Side-chain preferences of a minibinder against a bacterial folate enzyme

The starting design is a 66-residue minibinder that lays two helices against bacterial methylenetetrahydrofolate dehydrogenase/methenyltetrahydrofolate cyclohydrolase. Every structure and binding effect described here is computed, not measured.

Target sequence: MAKVVFDGKKEAERMALFLEESERVLGKSLMIFQCDGLSSESSYVRLKREMGERLGVMVMVQFPKDKEELKKLLKEANGDDTIDGILVQLPILGADRGEVEQILSTINPLKDVDGLNPKSSFIPAAIRAVERLIEIFKVSEDDRVAVVGAEGTVGARLIQRLKDLNIPAEGYDKGDSLEELKKFDVIISVTGAQGLIRSTMVSQGYMGIDLGFPKGDFSSEAVEKASLITPVPGGVGPMTIVALYENLADSVLV

Starting binder: DKDDRVLSKLAKKIEGAIADGSFHIAGLFLDVFLKRTENAENEKVKAKQMKKYKELYAEYARKKSQ

Co-folded model of the target and the binder:
Amino acid sequence: MAKVVFDGKKEAERMALFLEESERVLGKSLMIFQCDGLSSESSYVRLKREMGERLGVMVMVQFPKDKEELKKLLKEANGDDTIDGILVQLPILGADRGEVEQILSTINPLKDVDGLNPKSSFIPAAIRAVERLIEIFKVSEDDRVAVVGAEGTVGARLIQRLKDLNIPAEGYDKGDSLEELKKFDVIISVTGAQGLIRSTMVSQGYMGIDLGFPKGDFSSEAVEKASLITPVPGGVGPMTIVALYENLADSVLV
Amino acid sequence: DKDDRVLSKLAKKIEGAIADGSFHIAGLFLDVFLKRTENAENEKVKAKQMKKYKELYAEYARKKSQ
Repeated sequence: MAKVVFDGKKEAERMALFLEESERVLGKSLMIFQCDGLSSESSYVRLKREMGERLGVMVMVQFPKDKEELKKLLKEANGDDTIDGILVQLPILGADRGEVEQILSTINPLKDVDGLNPKSSFIPAAIRAVERLIEIFKVSEDDRVAVVGAEGTVGARLIQRLKDLNIPAEGYDKGDSLEELKKFDVIISVTGAQGLIRSTMVSQGYMGIDLGFPKGDFSSEAVEKASLITPVPGGVGPMTIVALYENLADSVLV
Repeated sequence: DKDDRVLSKLAKKIEGAIADGSFHIAGLFLDVFLKRTENAENEKVKAKQMKKYKELYAEYARKKSQ
């Protein structure tokens, strides 16, 4: 059992301290939209707001009642020079996949700090967190990398980003045999399907990066075979929250 | 002092929103500013922030009514 469970909360704290000391986001503004039928913050939105407040960011949270009010408020935020960043928290009440994609595509690319607009100026915050893990895990072009959930929005963007970093990755999704994952040194999963990656699918001593939520994509037995793996919770998620503010720091608006 | 720098930057955002006529956005900024002021632990910072909030709110109210 030489397994190492990577402490993503500790790394997120390191990232936050660096960002806080640099003051690059001090006084910037972030508009968060939560359009899920609730009028109080979800835990996801609360954690993002609390991090922003710590960093000296003016974080505003609005609760549009439906997708039409969301579109109206989003247009207002897009055009307001006092708003540096915009984030639409998923899910969007009453919107199917195509409608969600349409709405996300209207976020001003210069303010889309979550990076979900295809034309965004930013790398998706989750992918920025994975890039940091690639460095920490010392993943190189010599490693065989698989991305599970490759046909999803994040998975497809991640594969392209890894290629840009000279770390080619093979994509796997519905209809593919996951038994082939055992030939890979690094497995990055972004399916959201709890325990999808089973022990028979992975080699002893692989490295895992788990973007699954609220529970991990790797089964407990598959986790036990890893040499190094991010847990759920306490892995990629905490780092993604800070990476959102790293994107805000990179904003070049006034 | 970091609190003073945060206050200055927040105030500039609010002044900008008021000047742009973005009163809905300005109102949201003022709500955040007030909450931050009420949570300040340093009494000198809190008093300075409250004074600035009242100045900003008065300008917001005056401009909005025009």

On the binder's second helix, Leu28, Phe29 and Val32 cover a hydrophobic strand surface formed by target Met31, Met58 and Met60. The first helix runs past target Leu26, with binder Lys2, Arg5 and Lys13 forming salt bridges to target Glu20, Glu23 and Asp84, respectively. Each round is compared with the parent sequence, meaning the best design so far.

Round 1. When L28A/F29L is applied, predicted contact with the target weakens sharply. In the parent, binder Leu28 rests on target Met31, Met60 and Gln62, while Phe29 spans target Ser29, Met58, Met60, Thr82 and Ile83. The variant cannot be placed reliably, so its contacts are unknown. Shrinking both side chains probably removes too much hydrophobic surface, and the pair is dropped.

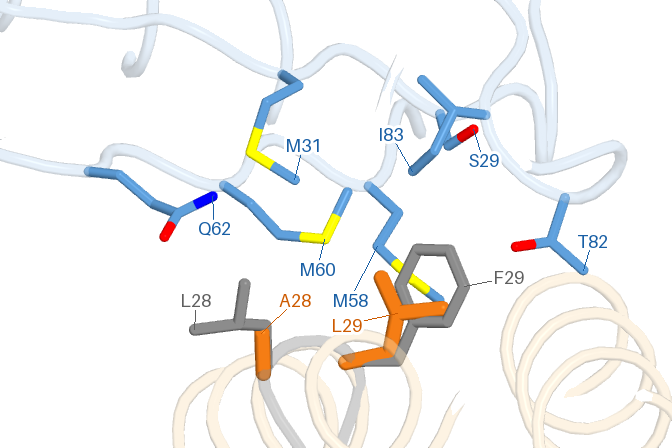
L28A/F29L overlaid on the parent's pose near target Met31, Met58 and Met60, with old side chains gray, new ones orange and target residues blue. Dashes in these pictures mark polar contacts in a single prediction; the text goes by what most predictions agree on, which may be fewer bonds.

Round 2. G16K in the binder is expected to raise affinity for the target substantially. Glycine hardly reaches target Thr82, whereas lysine lies against it, and binder Lys13 gains packing with target Lys28 and Ser29. The longer side chain likely fills out the interface, and replacing glycine may also steady the helix. G16K joins the parent sequence.

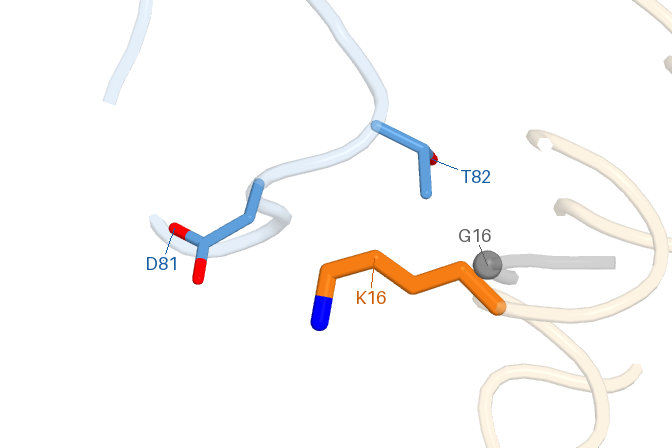
G16K beside target Asp81 and Thr82.

Round 3. The modelled interface after L10K/H24K is much less stable. Binder Lys10 still touches target Met58, as leucine did, but brings a charge to a greasy surface. Binder position 24 trades its packing on target Glu76 and hydrogen bonds to Gln62 and Glu76 for a salt bridge with Glu76. Binder Lys9, Lys13 and Ile25 also lose some packing. Either substitution could be responsible, and neither is kept.

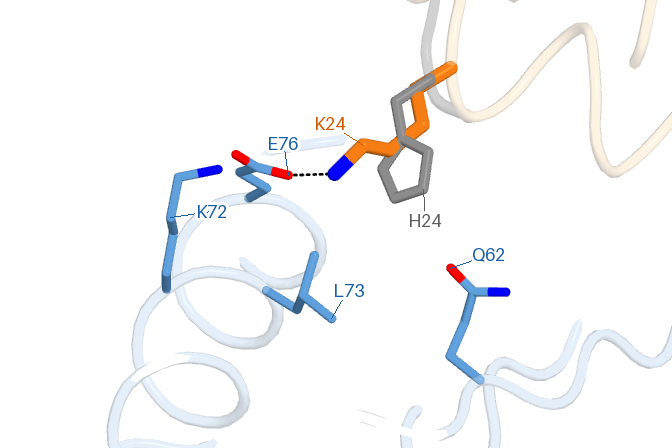
H24K near target Gln62 and Glu76.

Round 4. With K9M/L10G, predicted binding to the target rises. Binder Met9 keeps lysine's contacts with target Leu26 and Gly27, while Gly10 nearly lets go of target Met58. New packing appears between binder Arg5, Phe29 and Val32 and target Leu26, Met58 and Met60, respectively. Methionine may suit the nonpolar patch better, or the smaller residue may let the helices settle. Their effects cannot be separated here, and both carry forward.

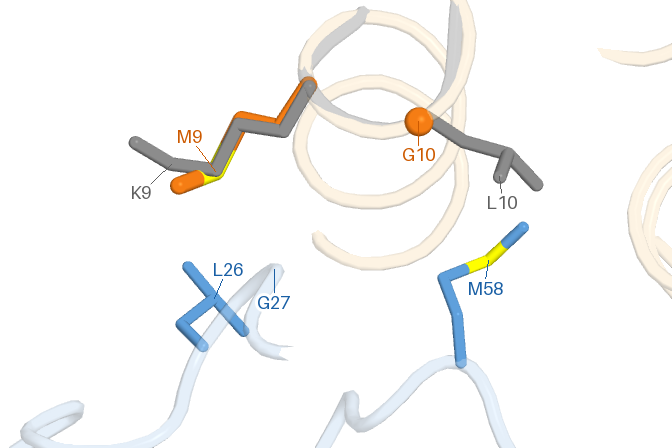
K9M/L10G with target Leu26, Gly27 and Met58.

Round 5. When K13Q is applied, predicted binding persists essentially unchanged. Binder Lys13 lies along target Lys28 and Ser29, hydrogen-bonds to the Thr82 backbone and pairs with Asp84. Glutamine merely grazes target Asp81 and Thr82, and binder Phe29 loses touch with target Ile83. The contacts don't explain why this costs so little. Lys13 stays.

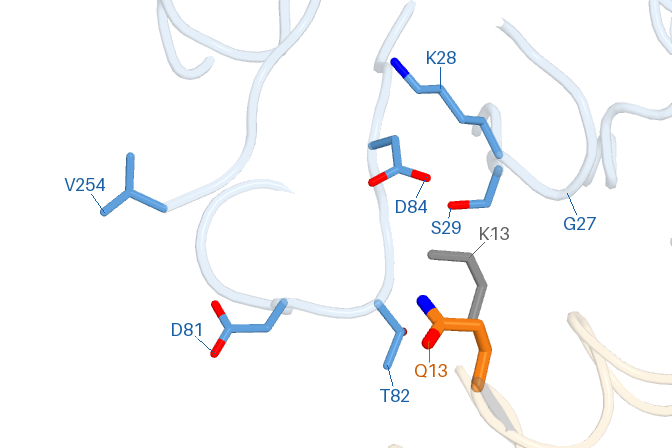
K13Q among target Lys28, Ser29, Thr82 and Asp84.

Round 6. F33M in the binder is expected to leave affinity intact. Both side chains only brush target Met58, so this position probably lies too far out for the swap to matter. The parent sequence is retained.

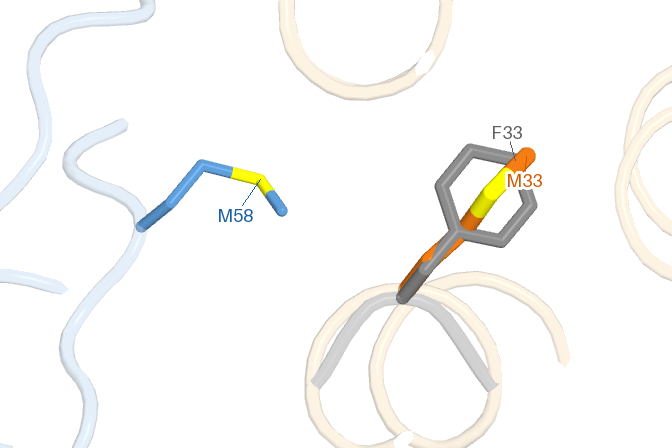
F33M next to target Met58.

Round 7. The computed interface after K2R/F29L is about as stable as before. Binder Arg2 keeps lysine's salt bridge to target Glu20, its Leu26 contact and its hydrogen bond to the Arg54 backbone, and also bonds to the Leu55 backbone. Binder Leu29 retains only target Met60 from phenylalanine's footprint, while binder Lys16 picks up target Asp81. The substitutions could be individually neutral or could offset each other. Neither is adopted.

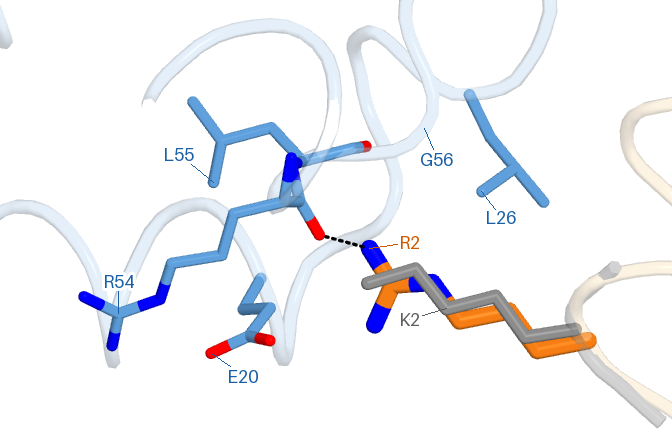
K2R with target Glu20, Leu26, Arg54 and Leu55.

Round 8. With I25V, binding holds steady in the prediction. Binder Ile25 sits against target Glu76, Asp80 and Ile83, and the shorter valine gives up Glu76. Binder His24 loses its hydrogen bond to that glutamate but gains packing on target Gln62. A smaller branched side chain seems sufficient, though the parent keeps isoleucine.

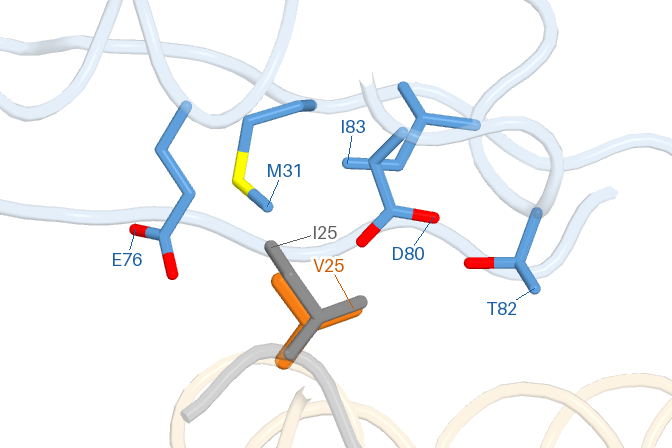
I25V near target Glu76, Asp80 and Ile83.

Round 9. When F29Q is applied, modelled binding stays about level. Glutamine covers less of the target than the ring does, but it still meets Met60 and adds a hydrogen bond to Thr82, while binder Lys13 trades its hydrogen bond to that residue's backbone for packing. The site borders both a hydrophobic strand and a polar loop, which may explain the tolerance. Phe29 remains.

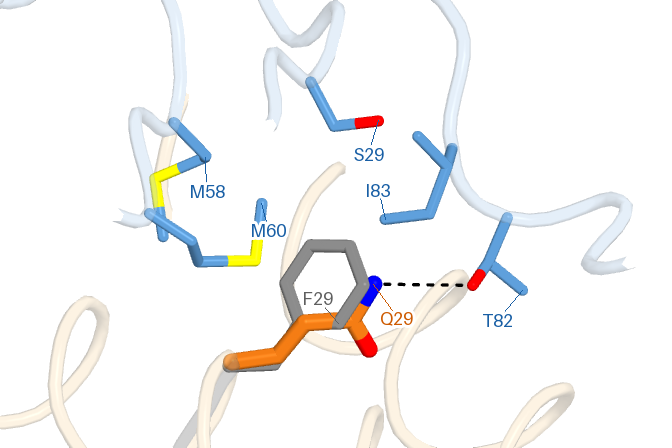
F29Q facing target Met58, Met60 and Thr82.

Round 10. K2E in the binder is expected to leave affinity much as it is. The salt bridge to target Glu20 gives way to neighboring negative charges, and the hydrogen bond to the target's Arg54 backbone disappears, though contact with Leu26 survives. Water around this end of the helix may soften the repulsion. The substitution is not kept.

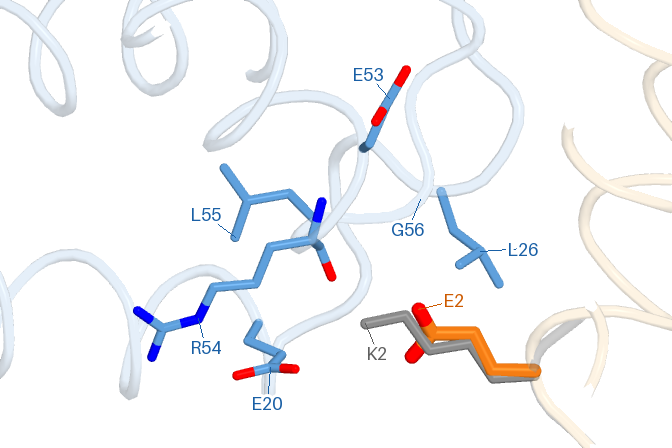
K2E near target Glu20, Leu26 and Arg54.

Round 11. The predicted interface after M9H/S22K is roughly as stable as the parent's. Binder His9 touches target Gly27 but no longer Leu26, which binder Lys2 also leaves. In the binder's loop, Ser22 hydrogen-bonds to target Asp80, whereas lysine scarcely reaches it despite the complementary charge. These contacts appear dispensable, at least when changed together, and the parent stands.

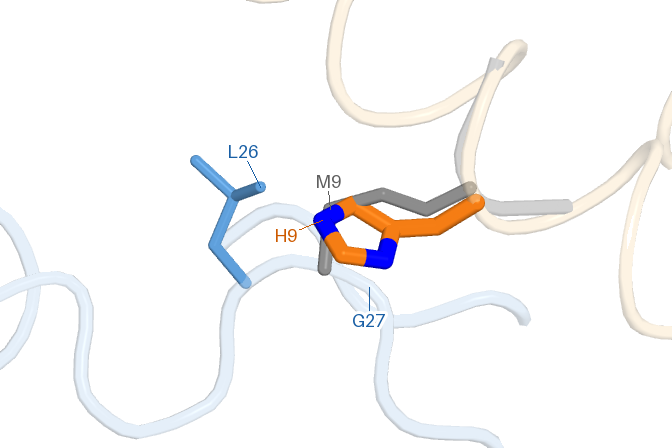
M9H beside target Leu26 and Gly27.

Round 12. With K13L, computed binding holds steady. Leucine rests on target Thr82 but cannot reproduce lysine's backbone hydrogen bond or its salt bridge to target Asp84, and binder Arg5 loses its packing on target Leu26. As with glutamine, this suggests that a positive charge is optional here. The parent keeps lysine.

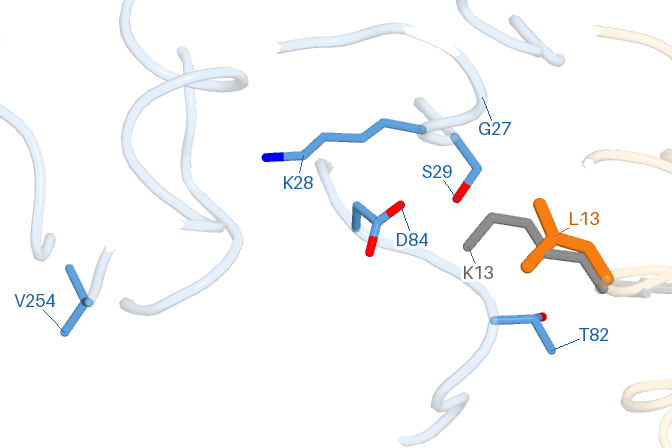
K13L with target Thr82 and Asp84.

Round 13. When K2M/H24N is applied, predicted binding is little changed. Binder Met2 keeps the target Leu26 contact without lysine's polar interactions. Binder Asn24 loses histidine's packing on target Glu76 but preserves the hydrogen bonds to Gln62 and Glu76, which may be why it is accepted. Neither substitution carries forward.

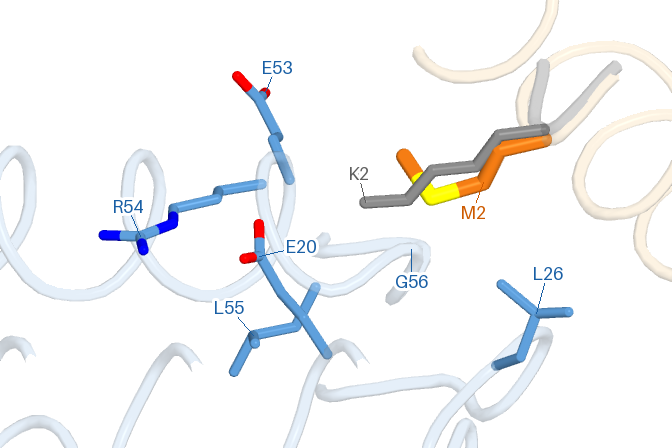
K2M near target Glu20 and Leu26.

Round 14. K13R in the binder is expected to preserve affinity. Arginine maintains the interactions with target Lys28, Thr82 and Asp84 and adds hydrogen bonds to Ser29 and the Gly27 backbone. The new bonds may only repay the cost of stripping water from those groups. Lys13 is retained.

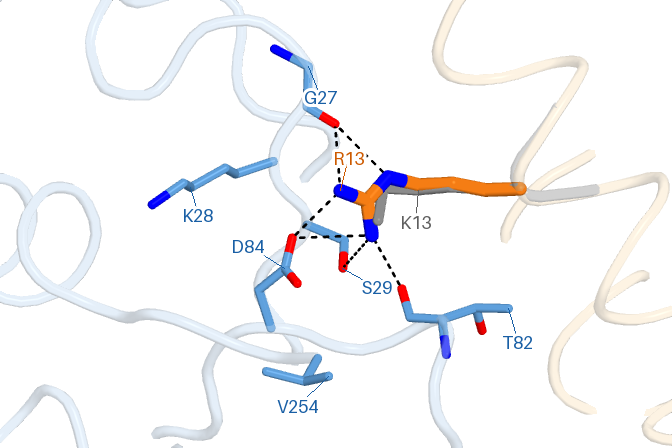
K13R among target Gly27, Ser29, Thr82 and Asp84.

Round 15. The modelled interface after F29L alone is about as stable as before. The side chain's footprint again narrows to target Met60, and binder Lys16 gains target Asp81. This casts suspicion on L28A, or on shrinking both residues together, in round 1. However, the parent has changed since then, and its substitutions may cushion the loss of the ring. F29L is not adopted.

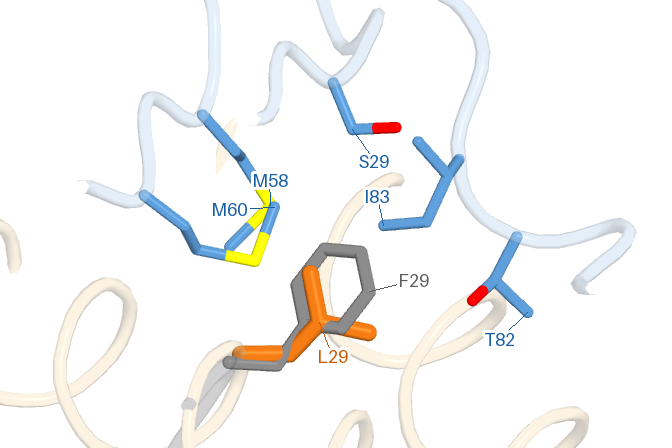
F29L facing target Met58, Met60, Thr82 and Ile83.

The best design overall is the round 4 variant, which carries K9M/L10G/G16K and is predicted to bind far better than the start.

Final binder: DKDDRVLSMGAKKIEKAIADGSFHIAGLFLDVFLKRTENAENEKVKAKQMKKYKELYAEYARKKSQ

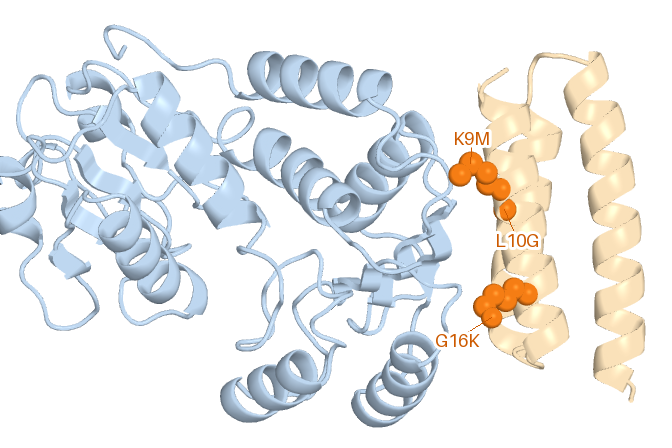
The final complex, with the target pale blue, the binder pale orange and side chains that differ from the start as orange spheres.

The predictions favor a binder that covers target Met31, Met58 and Met60 with hydrophobic side chains, here Leu28, Phe29 and Val32, with isoleucine or valine at position 25 alongside. The clearest single preference is lysine over glycine at binder position 16, against target Thr82. Binder Met9 and Gly10 are favored as a pair, and a neutral hydrogen-bonding residue at position 24 appears to suit target Gln62 and Glu76.

With those in place, binder positions 2 and 13 accept varied chemistry, and position 29 accepts leucine or glutamine, so extra polar contacts there bring no clear predicted gain. The combinations to avoid are shrinking binder positions 28 and 29 together and placing lysines at both 10 and 24.